# Swaps in an antibody Fv against translation initiation factor IF-1

The target is translation initiation factor IF-1, a small protein that helps bacterial ribosomes begin protein synthesis. The site spans several strands, their neighbouring loops and a short helical stretch, mixing hydrophobic patches with charged side chains.

Target sequence: MAKEELLEFPGTVSELLPNATFRVKLENDHEIIAHTAGKMRKNRIRVLAGDKVLVEMTPYDLTKGRITYRFK

Starting Fv: VH: QVQLVQSGAEVKKPGSSVKVSCKASGYTFSNYPISWVRQAPGQGLEYLGYIGPILDITNYNEKFKGRVTITADKSTSTAYMELSSLRSEDTAVYYCARFPSSYRNAGQEVVWGQGTMVTVSS VL: DVVMTQSPLSLPVTLGQPASISCRSSQSLQLYDGENVLNWFQQRPGQSPRRLIYKGSNRASGVPDRFSGSGSGTDFTLKISRVEAEDVGVYYCMQNLYEPYTFGQGTKLEIK

Modelled complex:
Amino acid sequence: MAKEELLEFPGTVSELLPNATFRVKLENDHEIIAHTAGKMRKNRIRVLAGDKVLVEMTPYDLTKGRITYRFK
Amino acid sequence: QVQLVQSGAEVKKPGSSVKVSCKASGYTFSNYPISWVRQAPGQGLEYLGYIGPILDITNYNEKFKGRVTITADKSTSTAYMELSSLRSEDTAVYYCARFPSSYRNAGQEVVWGQGTMVTVSS
Amino acid sequence: DVVMTQSPLSLPVTLGQPASISCRSSQSLQLYDGENVLNWFQQRPGQSPRRLIYKGSNRASGVPDRFSGSGSGTDFTLKISRVEAEDVGVYYCMQNLYEPYTFGQGTKLEIK
């Protein structure tokens, strides 16, 4: 039982939300609420509306995710 | 063991469509993306697109936009790639492949189908 | 699109000698944790491709240790320490960070 079940999806930040969270729109118009990963905060990577991002999710909650990369 | 088995070779006329199937076994089908890659005779590998895990989110290489459709049937563990408006330059071997579900799981096995030859000729 | 450029495109090698293949990307493939989203594939004549290397330097399961990958960012190298007859085929680098995912042109390895 050691395997981490992680899914990845590209998305676009549609809105900045309170408490350092972000609304991210995936393909097929599926939306999630995400926060940035610790490595992004450590590297002071800022996320703005319209940014293309990579989102990490679990199969157990498809409404929430973690932003792990900002595409250039 | 993980296995991807593709449908058989096809000979098509220009202007028609082809739909290639990719039947998966040996794993939980919906948890992994299925990618499609083609290779024209004597040429390199060219990525067509994928269908993502669970949510069935698709992504297509813009070169093929409007002509390629990737779908999946979870009840039969089968992915499909349909290419329309065929041209002679679409003659190629078409592969399906199971890629890792995420970057952090990049060590997951990559498994390829055996390939499906599609020949487009008058 | 991210362009992946391989060098050389044709690589004749004497059996038992080392081989080296270069791959350059038009965009950095490095993530914030320092890992690179770069793969190497081998395609033997008449076969489907097989992954050799992921994350720039990690060998896939079942791949002999004579294969190694190195590099970071935009420049990557695949090395075979001692070429064997079974290594004949075409080698591709591939990035799967930026959509659409792209392959290099391929490097054909031959025994001379």

Every structure and effect described here is a computed prediction, not a measurement. Binder residues carry HC or LC for the heavy or light chain, and unprefixed residues belong to the target. Numbering is sequential along each chain. Each candidate is made from the best design so far, called the parent sequence.

## 1. HC R104A + LC L97W

HC Arg104, in CDR-H3, lies against target Leu6 and forms a salt bridge with Glu56, close to the like-charged Arg66. LC Leu97, in CDR-L3, rests on Tyr69 and Phe71. Predicted binding with the pair worsens sharply.

The candidate cannot be reliably placed on the target. Alanine removes a charge pair and tryptophan may crowd the aromatic patch, but their effects cannot be separated.

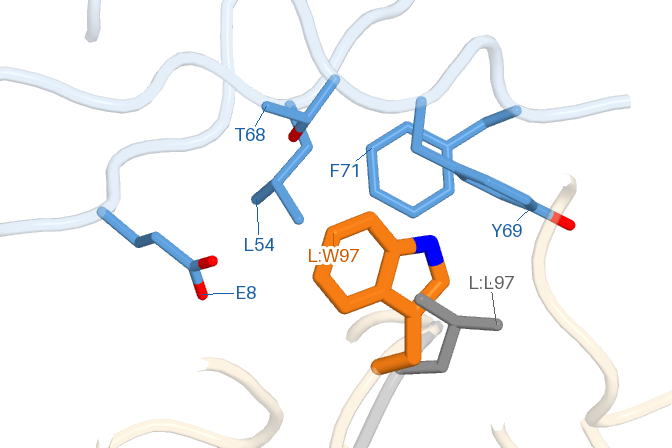
LC L97W overlaid on the parent pose near target Tyr69 and Phe71, with the old side chain gray, the new one orange and target residues blue. Dashes in these pictures mark polar contacts in a single prediction; some don't hold up in repeat predictions, and the text doesn't count them.

## 2. LC Y32T

LC Tyr32, in CDR-L1, contacts target Met40, Ile45 and Tyr69 and hydrogen-bonds to the Arg70 backbone. With threonine, modelled binding deteriorates versus the parent sequence.

No dependable pose emerges. A short, branched side chain probably cannot reach across this patch.

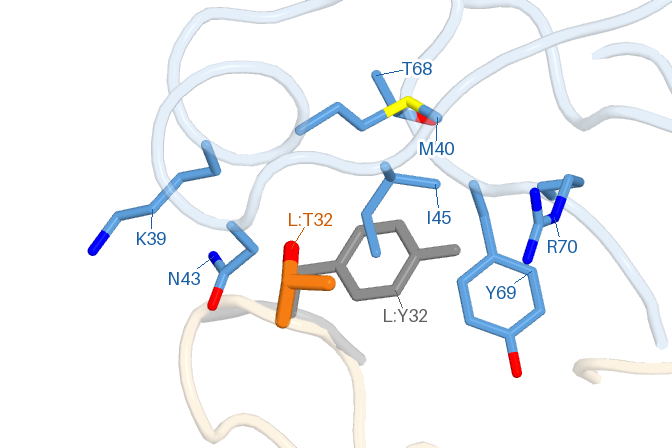
LC Y32T overlaid on the parent pose near target Met40, Ile45, Tyr69 and Arg70.

## 3. HC S102A + LC Y98I

HC Ser102, in CDR-H3, sits against target Leu6 and Glu8. LC Tyr98, in CDR-L3, hydrogen-bonds to Tyr69 and touches Phe71. According to the prediction, this candidate binds better than the parent sequence, and both swaps are carried forward.

HC Ala102 makes a backbone hydrogen bond to Glu8, while HC Ser101 trades its hydrogen bonds to Leu6 and Glu8 for packing against Glu8. LC Ile98 keeps only the Phe71 contact. Neither lost hydroxyl seems essential, though either swap could account for the gain.

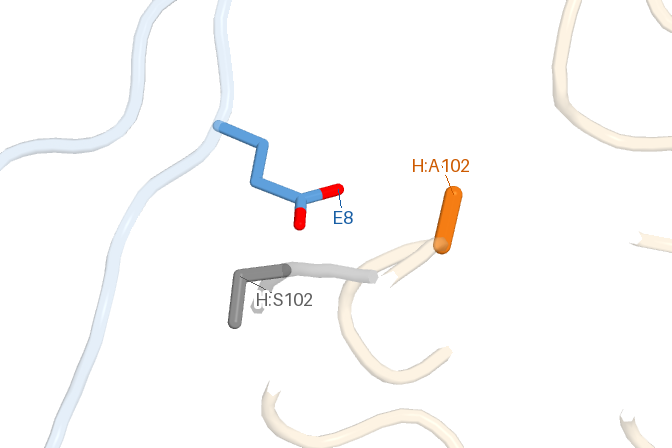
HC S102A beside target Glu8, with the earlier binder overlaid on the candidate's pose.

## 4. HC R104W

In the parent sequence, HC Arg104 leans on target Leu6 and Glu56 and pairs with the latter's carboxylate. Swapping in tryptophan is expected to leave the Fv a far weaker binder.

Its placement is uncertain. The indole offers ample packing surface but no positive charge, which suggests that bulk cannot replace the salt bridge.

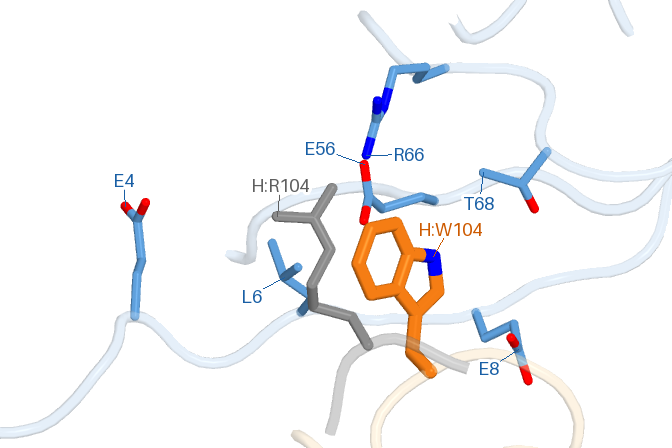
HC R104W with target Leu6, Glu56 and Arg66.

## 5. LC Y32E

Glutamate replaces the LC Tyr32 ring that spans target Met40, Ile45 and Tyr69 and bonds to the Arg70 backbone. Computed binding with this swap holds about level, and the parent sequence is kept.

LC Glu32 touches Ile45 and makes a backbone hydrogen bond to Asn43. Elsewhere, HC Tyr32 and HC Ser101 gain hydrogen bonds to the backbones of Glu4 and Leu6, respectively, while HC Ala102 loses its bond to Glu8. These shifts may offset the lost packing, so an aromatic ring appears optional here.

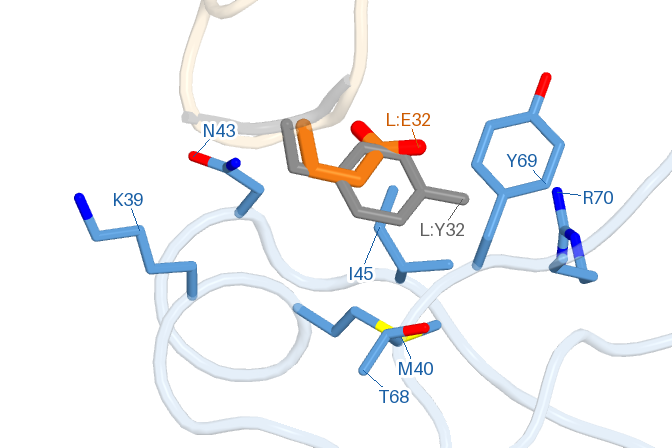
LC Y32E with target Met40, Asn43, Ile45 and Tyr69.

## 6. HC T58K + LC Y32W

HC Thr58, in CDR-H2, only grazes target Glu27, while LC Tyr32 covers Met40, Ile45 and Tyr69. With lysine and tryptophan in their places, predicted binding falls below that of the parent sequence.

HC Lys58 stays marginal and forms no salt bridge with Glu27. LC Trp32 meets Lys39, Met40 and Ile45 and bonds to the Thr68 backbone, giving up Tyr69 and Arg70. LC Asp33 also stops packing against Lys39. The larger ring may displace its neighbour, but neither swap is isolated.

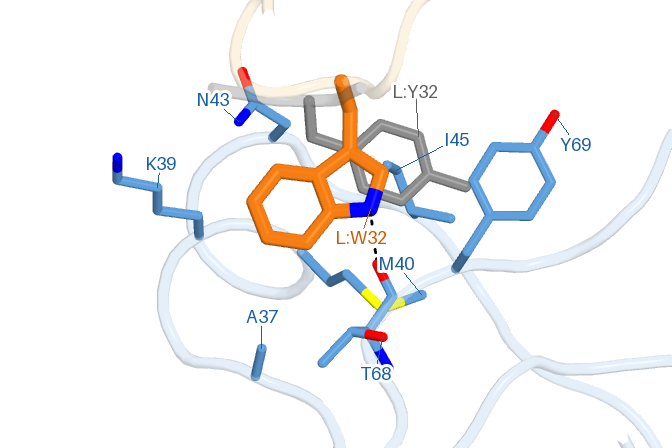
LC Y32W with target Lys39, Met40, Ile45 and Thr68.

## 7. HC L55W

HC Leu55, in CDR-H2, nestles against target His30 and Leu62 and makes a backbone hydrogen bond to Asn28. The prediction has the tryptophan candidate binding far worse than the parent sequence.

The complex is too uncertain to show new contacts. A space that suits leucine is plausibly too tight for a rigid double ring.

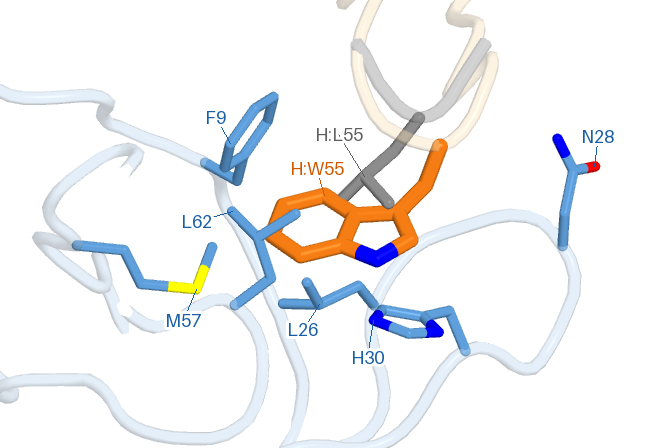
HC L55W with target Asn28, His30 and Leu62.

## 8. HC I54D + LC Y32E

HC Ile54, in CDR-H2, sits among target Leu7, Phe9, Pro59 and Leu62, and LC Tyr32 lies on Met40, Ile45 and Tyr69. Swapping in two acidic residues is predicted to make a much weaker binder.

There is no trustworthy pose. Because LC Y32E alone is roughly neutral in the same parent sequence, HC I54D is the likely cause. Burying a carboxylate among nonpolar side chains strips away its water without supplying a partner.

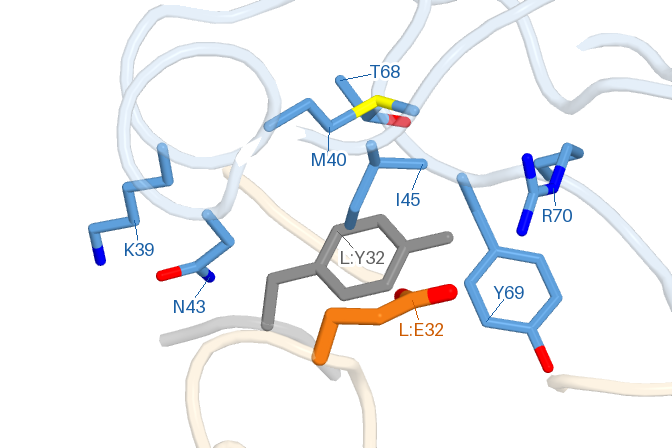
LC Y32E, one of the two swaps, with target Met40, Ile45 and Tyr69.

## 9. HC N105Y + LC Y32Q

HC Asn105, in CDR-H3, brushes target Glu4, Glu5 and Leu6. LC Tyr32 has its usual contacts with Met40, Ile45, Tyr69 and Arg70. Modelled binding with the pair worsens greatly.

No clear binding arrangement is found. Glutamine resembles the tolerated glutamate in size, so suspicion falls on the bulky HC Tyr105, although this candidate cannot settle the matter.

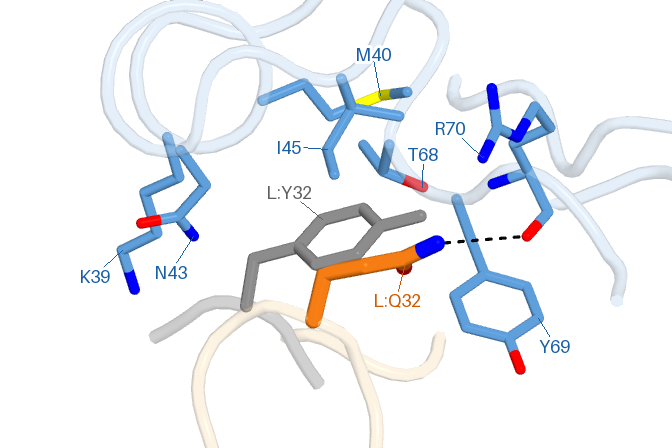
LC Y32Q with target Met40, Ile45, Tyr69 and Arg70.

## 10. HC R104I

HC Arg104 supplies both packing against target Leu6 and the salt bridge to Glu56. With isoleucine, computed binding deteriorates steeply versus the parent sequence.

The new contacts cannot be assigned with confidence. Isoleucine could in principle suit Leu6, but it lacks the reach and charge that Glu56 appears to call for.

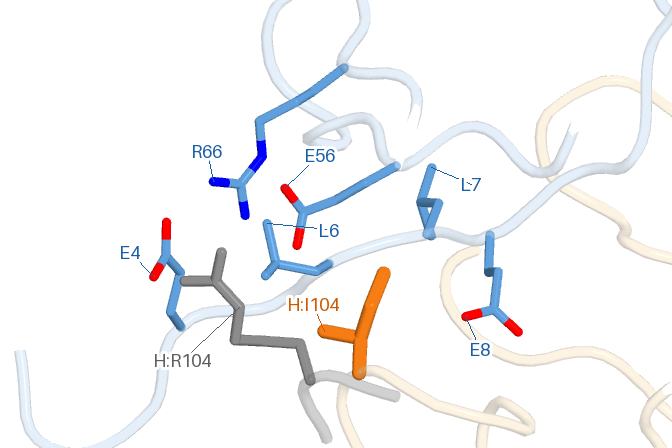
HC R104I with target Leu6, Glu8, Glu56 and Arg66.

## 11. LC D33Y

LC Asp33, in CDR-L1, rests against Lys39 on the target's helix and forms a salt bridge with it. According to the prediction, the tyrosine candidate binds much more weakly than the parent sequence.

Its pose is unresolved. Losing a negative charge beside the lysine may matter, as may forcing a large ring against the helix.

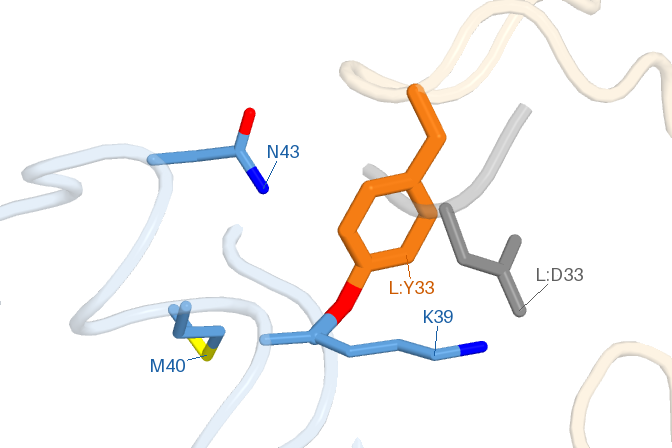
LC D33Y with target Lys39, Met40 and Asn43.

## 12. HC I57F

HC Ile57, in CDR-H2, fits against target Phe9, Leu26 and Asn28. Swapping in phenylalanine is expected to weaken binding severely.

The Fv finds no convincing position. Both side chains are hydrophobic, so shape is the likelier problem, with the longer, flat ring fitting poorly where isoleucine sits.

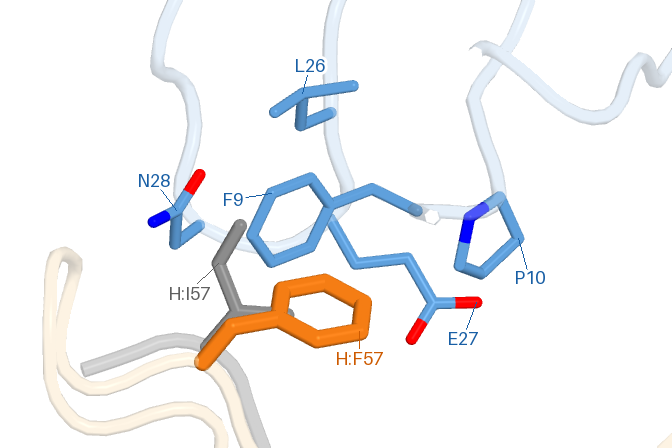
HC I57F with target Phe9, Leu26 and Asn28.

## 13. HC N105A

HC Asn105 has only glancing contact with target Glu4, Glu5 and Leu6. Predicted binding with alanine improves, and this candidate becomes the parent sequence.

HC Ala105 itself hardly meets Glu4 and Leu6, but nearby HC Gln108 gains a hydrogen bond to the Glu4 backbone. A smaller side chain may let the target's N-terminal segment settle against CDR-H3.

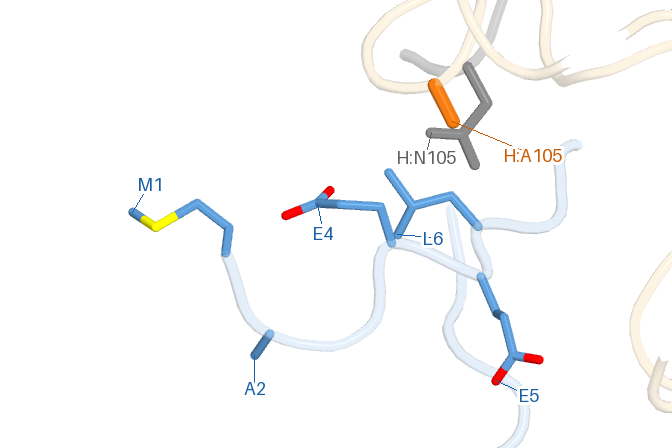
HC N105A with target Glu4, Glu5 and Leu6.

## 14. LC Q30L

LC Gln30, in CDR-L1, just reaches target Tyr69. With leucine, modelled binding improves over the parent sequence, and the swap is carried forward.

LC Leu30 has no consistent contact with the target. HC Ser101 regains its hydrogen bonds to the Leu6 and Glu8 backbones, while LC Asp33 loses its salt bridge with Lys39. Local contacts do not explain the gain, which may be an indirect effect of loop shape.

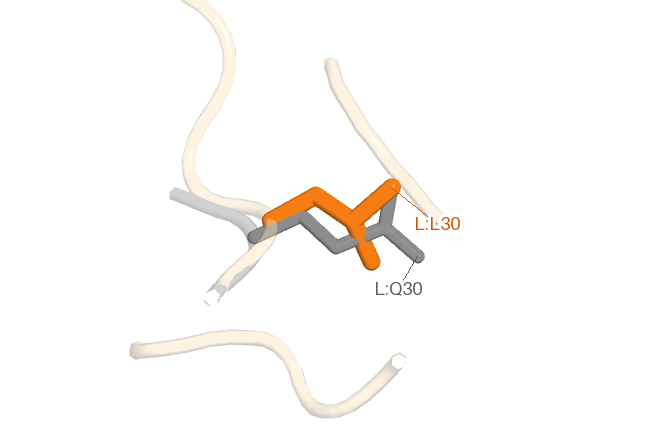
LC Q30L, with no target residue near enough to be drawn.

## 15. HC N31W + HC Y32F

In CDR-H1, HC Asn31 lies against target Pro59, and HC Tyr32 skims Glu4 and Leu7. The prediction has this candidate binding far worse than the parent sequence.

No reliable complex results. Tryptophan may be too large beside Pro59, though the missing tyrosine hydroxyl could also contribute.

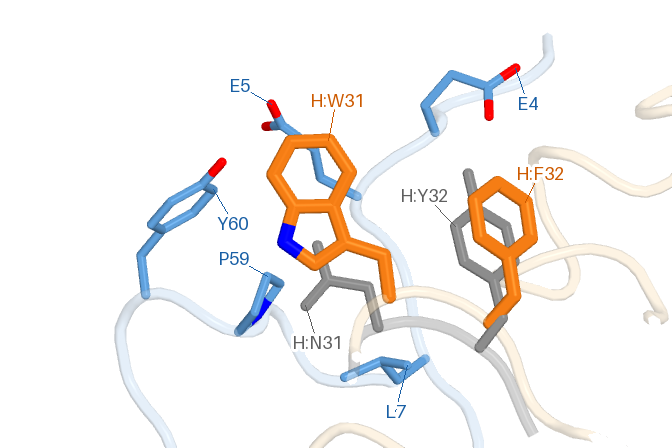
HC N31W + HC Y32F overlaid on the parent pose near target Glu4, Leu7 and Pro59.

## 16. HC N31Y

Here HC Asn31, with its contact to target Pro59, is changed alone. Swapping in tyrosine is predicted to leave a much weaker binder.

HC Tyr31 keeps Pro59 and adds Glu5, while HC Ala102 loses its packing against Glu8. These modest changes do not fully explain so large a drop. One reading, consistent with the tryptophan candidate, is that a big ring here disturbs the seating of CDR-H3.

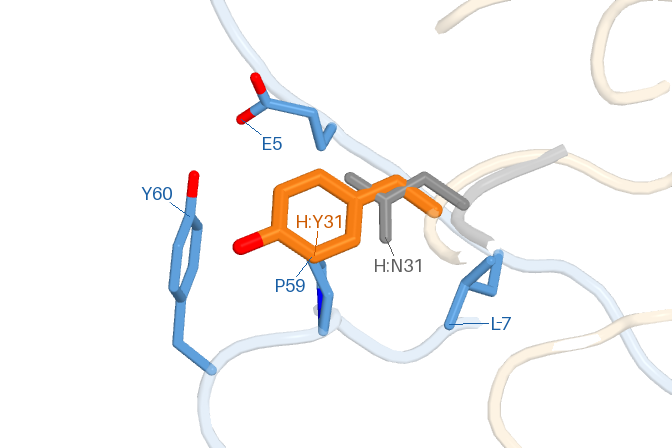
HC N31Y with target Glu5, Leu7 and Pro59.

## 17. HC A105N

HC Ala105 now rests on target Lys3, and this swap restores the starting asparagine. With it, computed binding deteriorates versus the parent sequence.

HC Asn105 hydrogen-bonds to the Glu4 backbone, HC Asn31 to Glu5, and HC Ala102 to Glu8. However, HC Ser101 loses its bonds to the Leu6 and Glu8 backbones, and HC Ala102 leaves Leu6. The new polar contacts seem not to repay the altered fit along the strand.

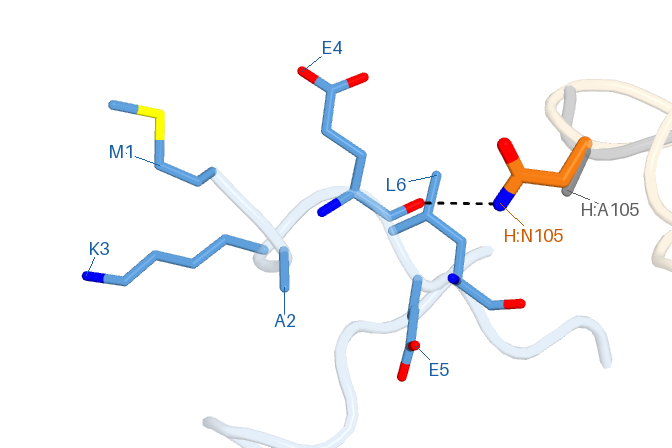
HC A105N with target Lys3, Glu4, Glu5 and Leu6.

## 18. HC Y50P + HC R104L

HC Tyr50, in CDR-H2, lightly touches target Pro10. HC Arg104 still contacts Leu6 and pairs with Glu56. Predicted binding with the two swaps worsens drastically.

The pose cannot be pinned down. Loss of the salt bridge would match the other replacements of this arginine, but proline may also distort the backbone leading into CDR-H2.

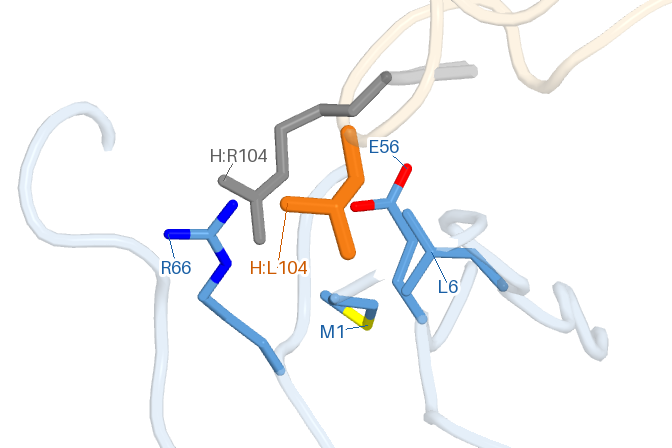
HC R104L with target Leu6, Glu56 and Arg66.

## The final design

Candidate 14 is the best overall, carrying HC S102A + HC N105A + LC Q30L + LC Y98I. It is predicted to bind far better than the starting Fv, with moderate confidence in the modelled interface.

Final Fv: VH: QVQLVQSGAEVKKPGSSVKVSCKASGYTFSNYPISWVRQAPGQGLEYLGYIGPILDITNYNEKFKGRVTITADKSTSTAYMELSSLRSEDTAVYYCARFPSAYRAAGQEVVWGQGTMVTVSS VL: DVVMTQSPLSLPVTLGQPASISCRSSQSLLLYDGENVLNWFQQRPGQSPRRLIYKGSNRASGVPDRFSGSGSGTDFTLKISRVEAEDVGVYYCMQNLIEPYTFGQGTKLEIK

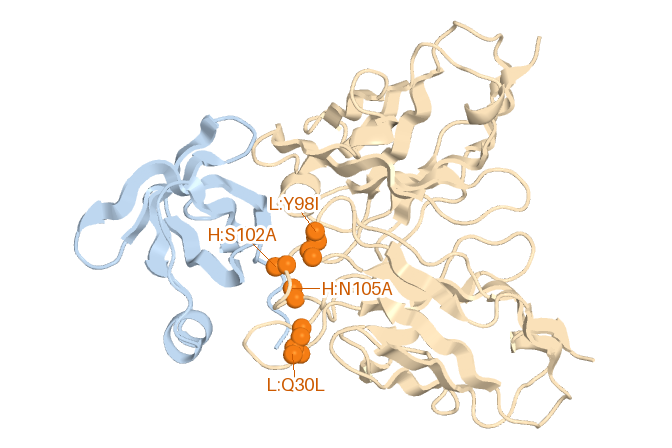
The whole final complex, with the target pale blue, the binder pale orange and side chains that differ from the start as orange spheres.

## What IF-1 wants from a binder

The predictions favor a CDR-H3 that lies closely along target Leu6 to Glu8, with HC Ser101 and HC Tyr103 forming hydrogen bonds that involve the backbone. They favor the long, positive HC Arg104 opposite Glu56, despite nearby Arg66, since every candidate lacking it fares far worse. Alanine is preferred to asparagine at HC 105. Alanine at HC 102 and isoleucine at LC 98 are supported only as a pair.

On the largely hydrophobic surface formed by Leu7, Phe9, Leu26, His30, Pro59 and Leu62, the favored side chains are aliphatic: HC Ile54, HC Leu55 and HC Ile57. Around the helix and Tyr69, LC Leu31 and LC Leu97 provide packing, LC 32 accepts tyrosine or glutamate, and the small, acidic LC Asp33 suits Lys39. Leucine is favored at LC 30 even without steady contact.

The changes to avoid, by these predictions, are large aromatic rings at HC 31, HC 55, HC 57, HC 104 and LC 33, threonine at LC 32, and probably a negative charge at HC 54. Side chains that preserve the fit of the loops appear to serve this site better than added bulk or extra hydrogen bonds at its edge.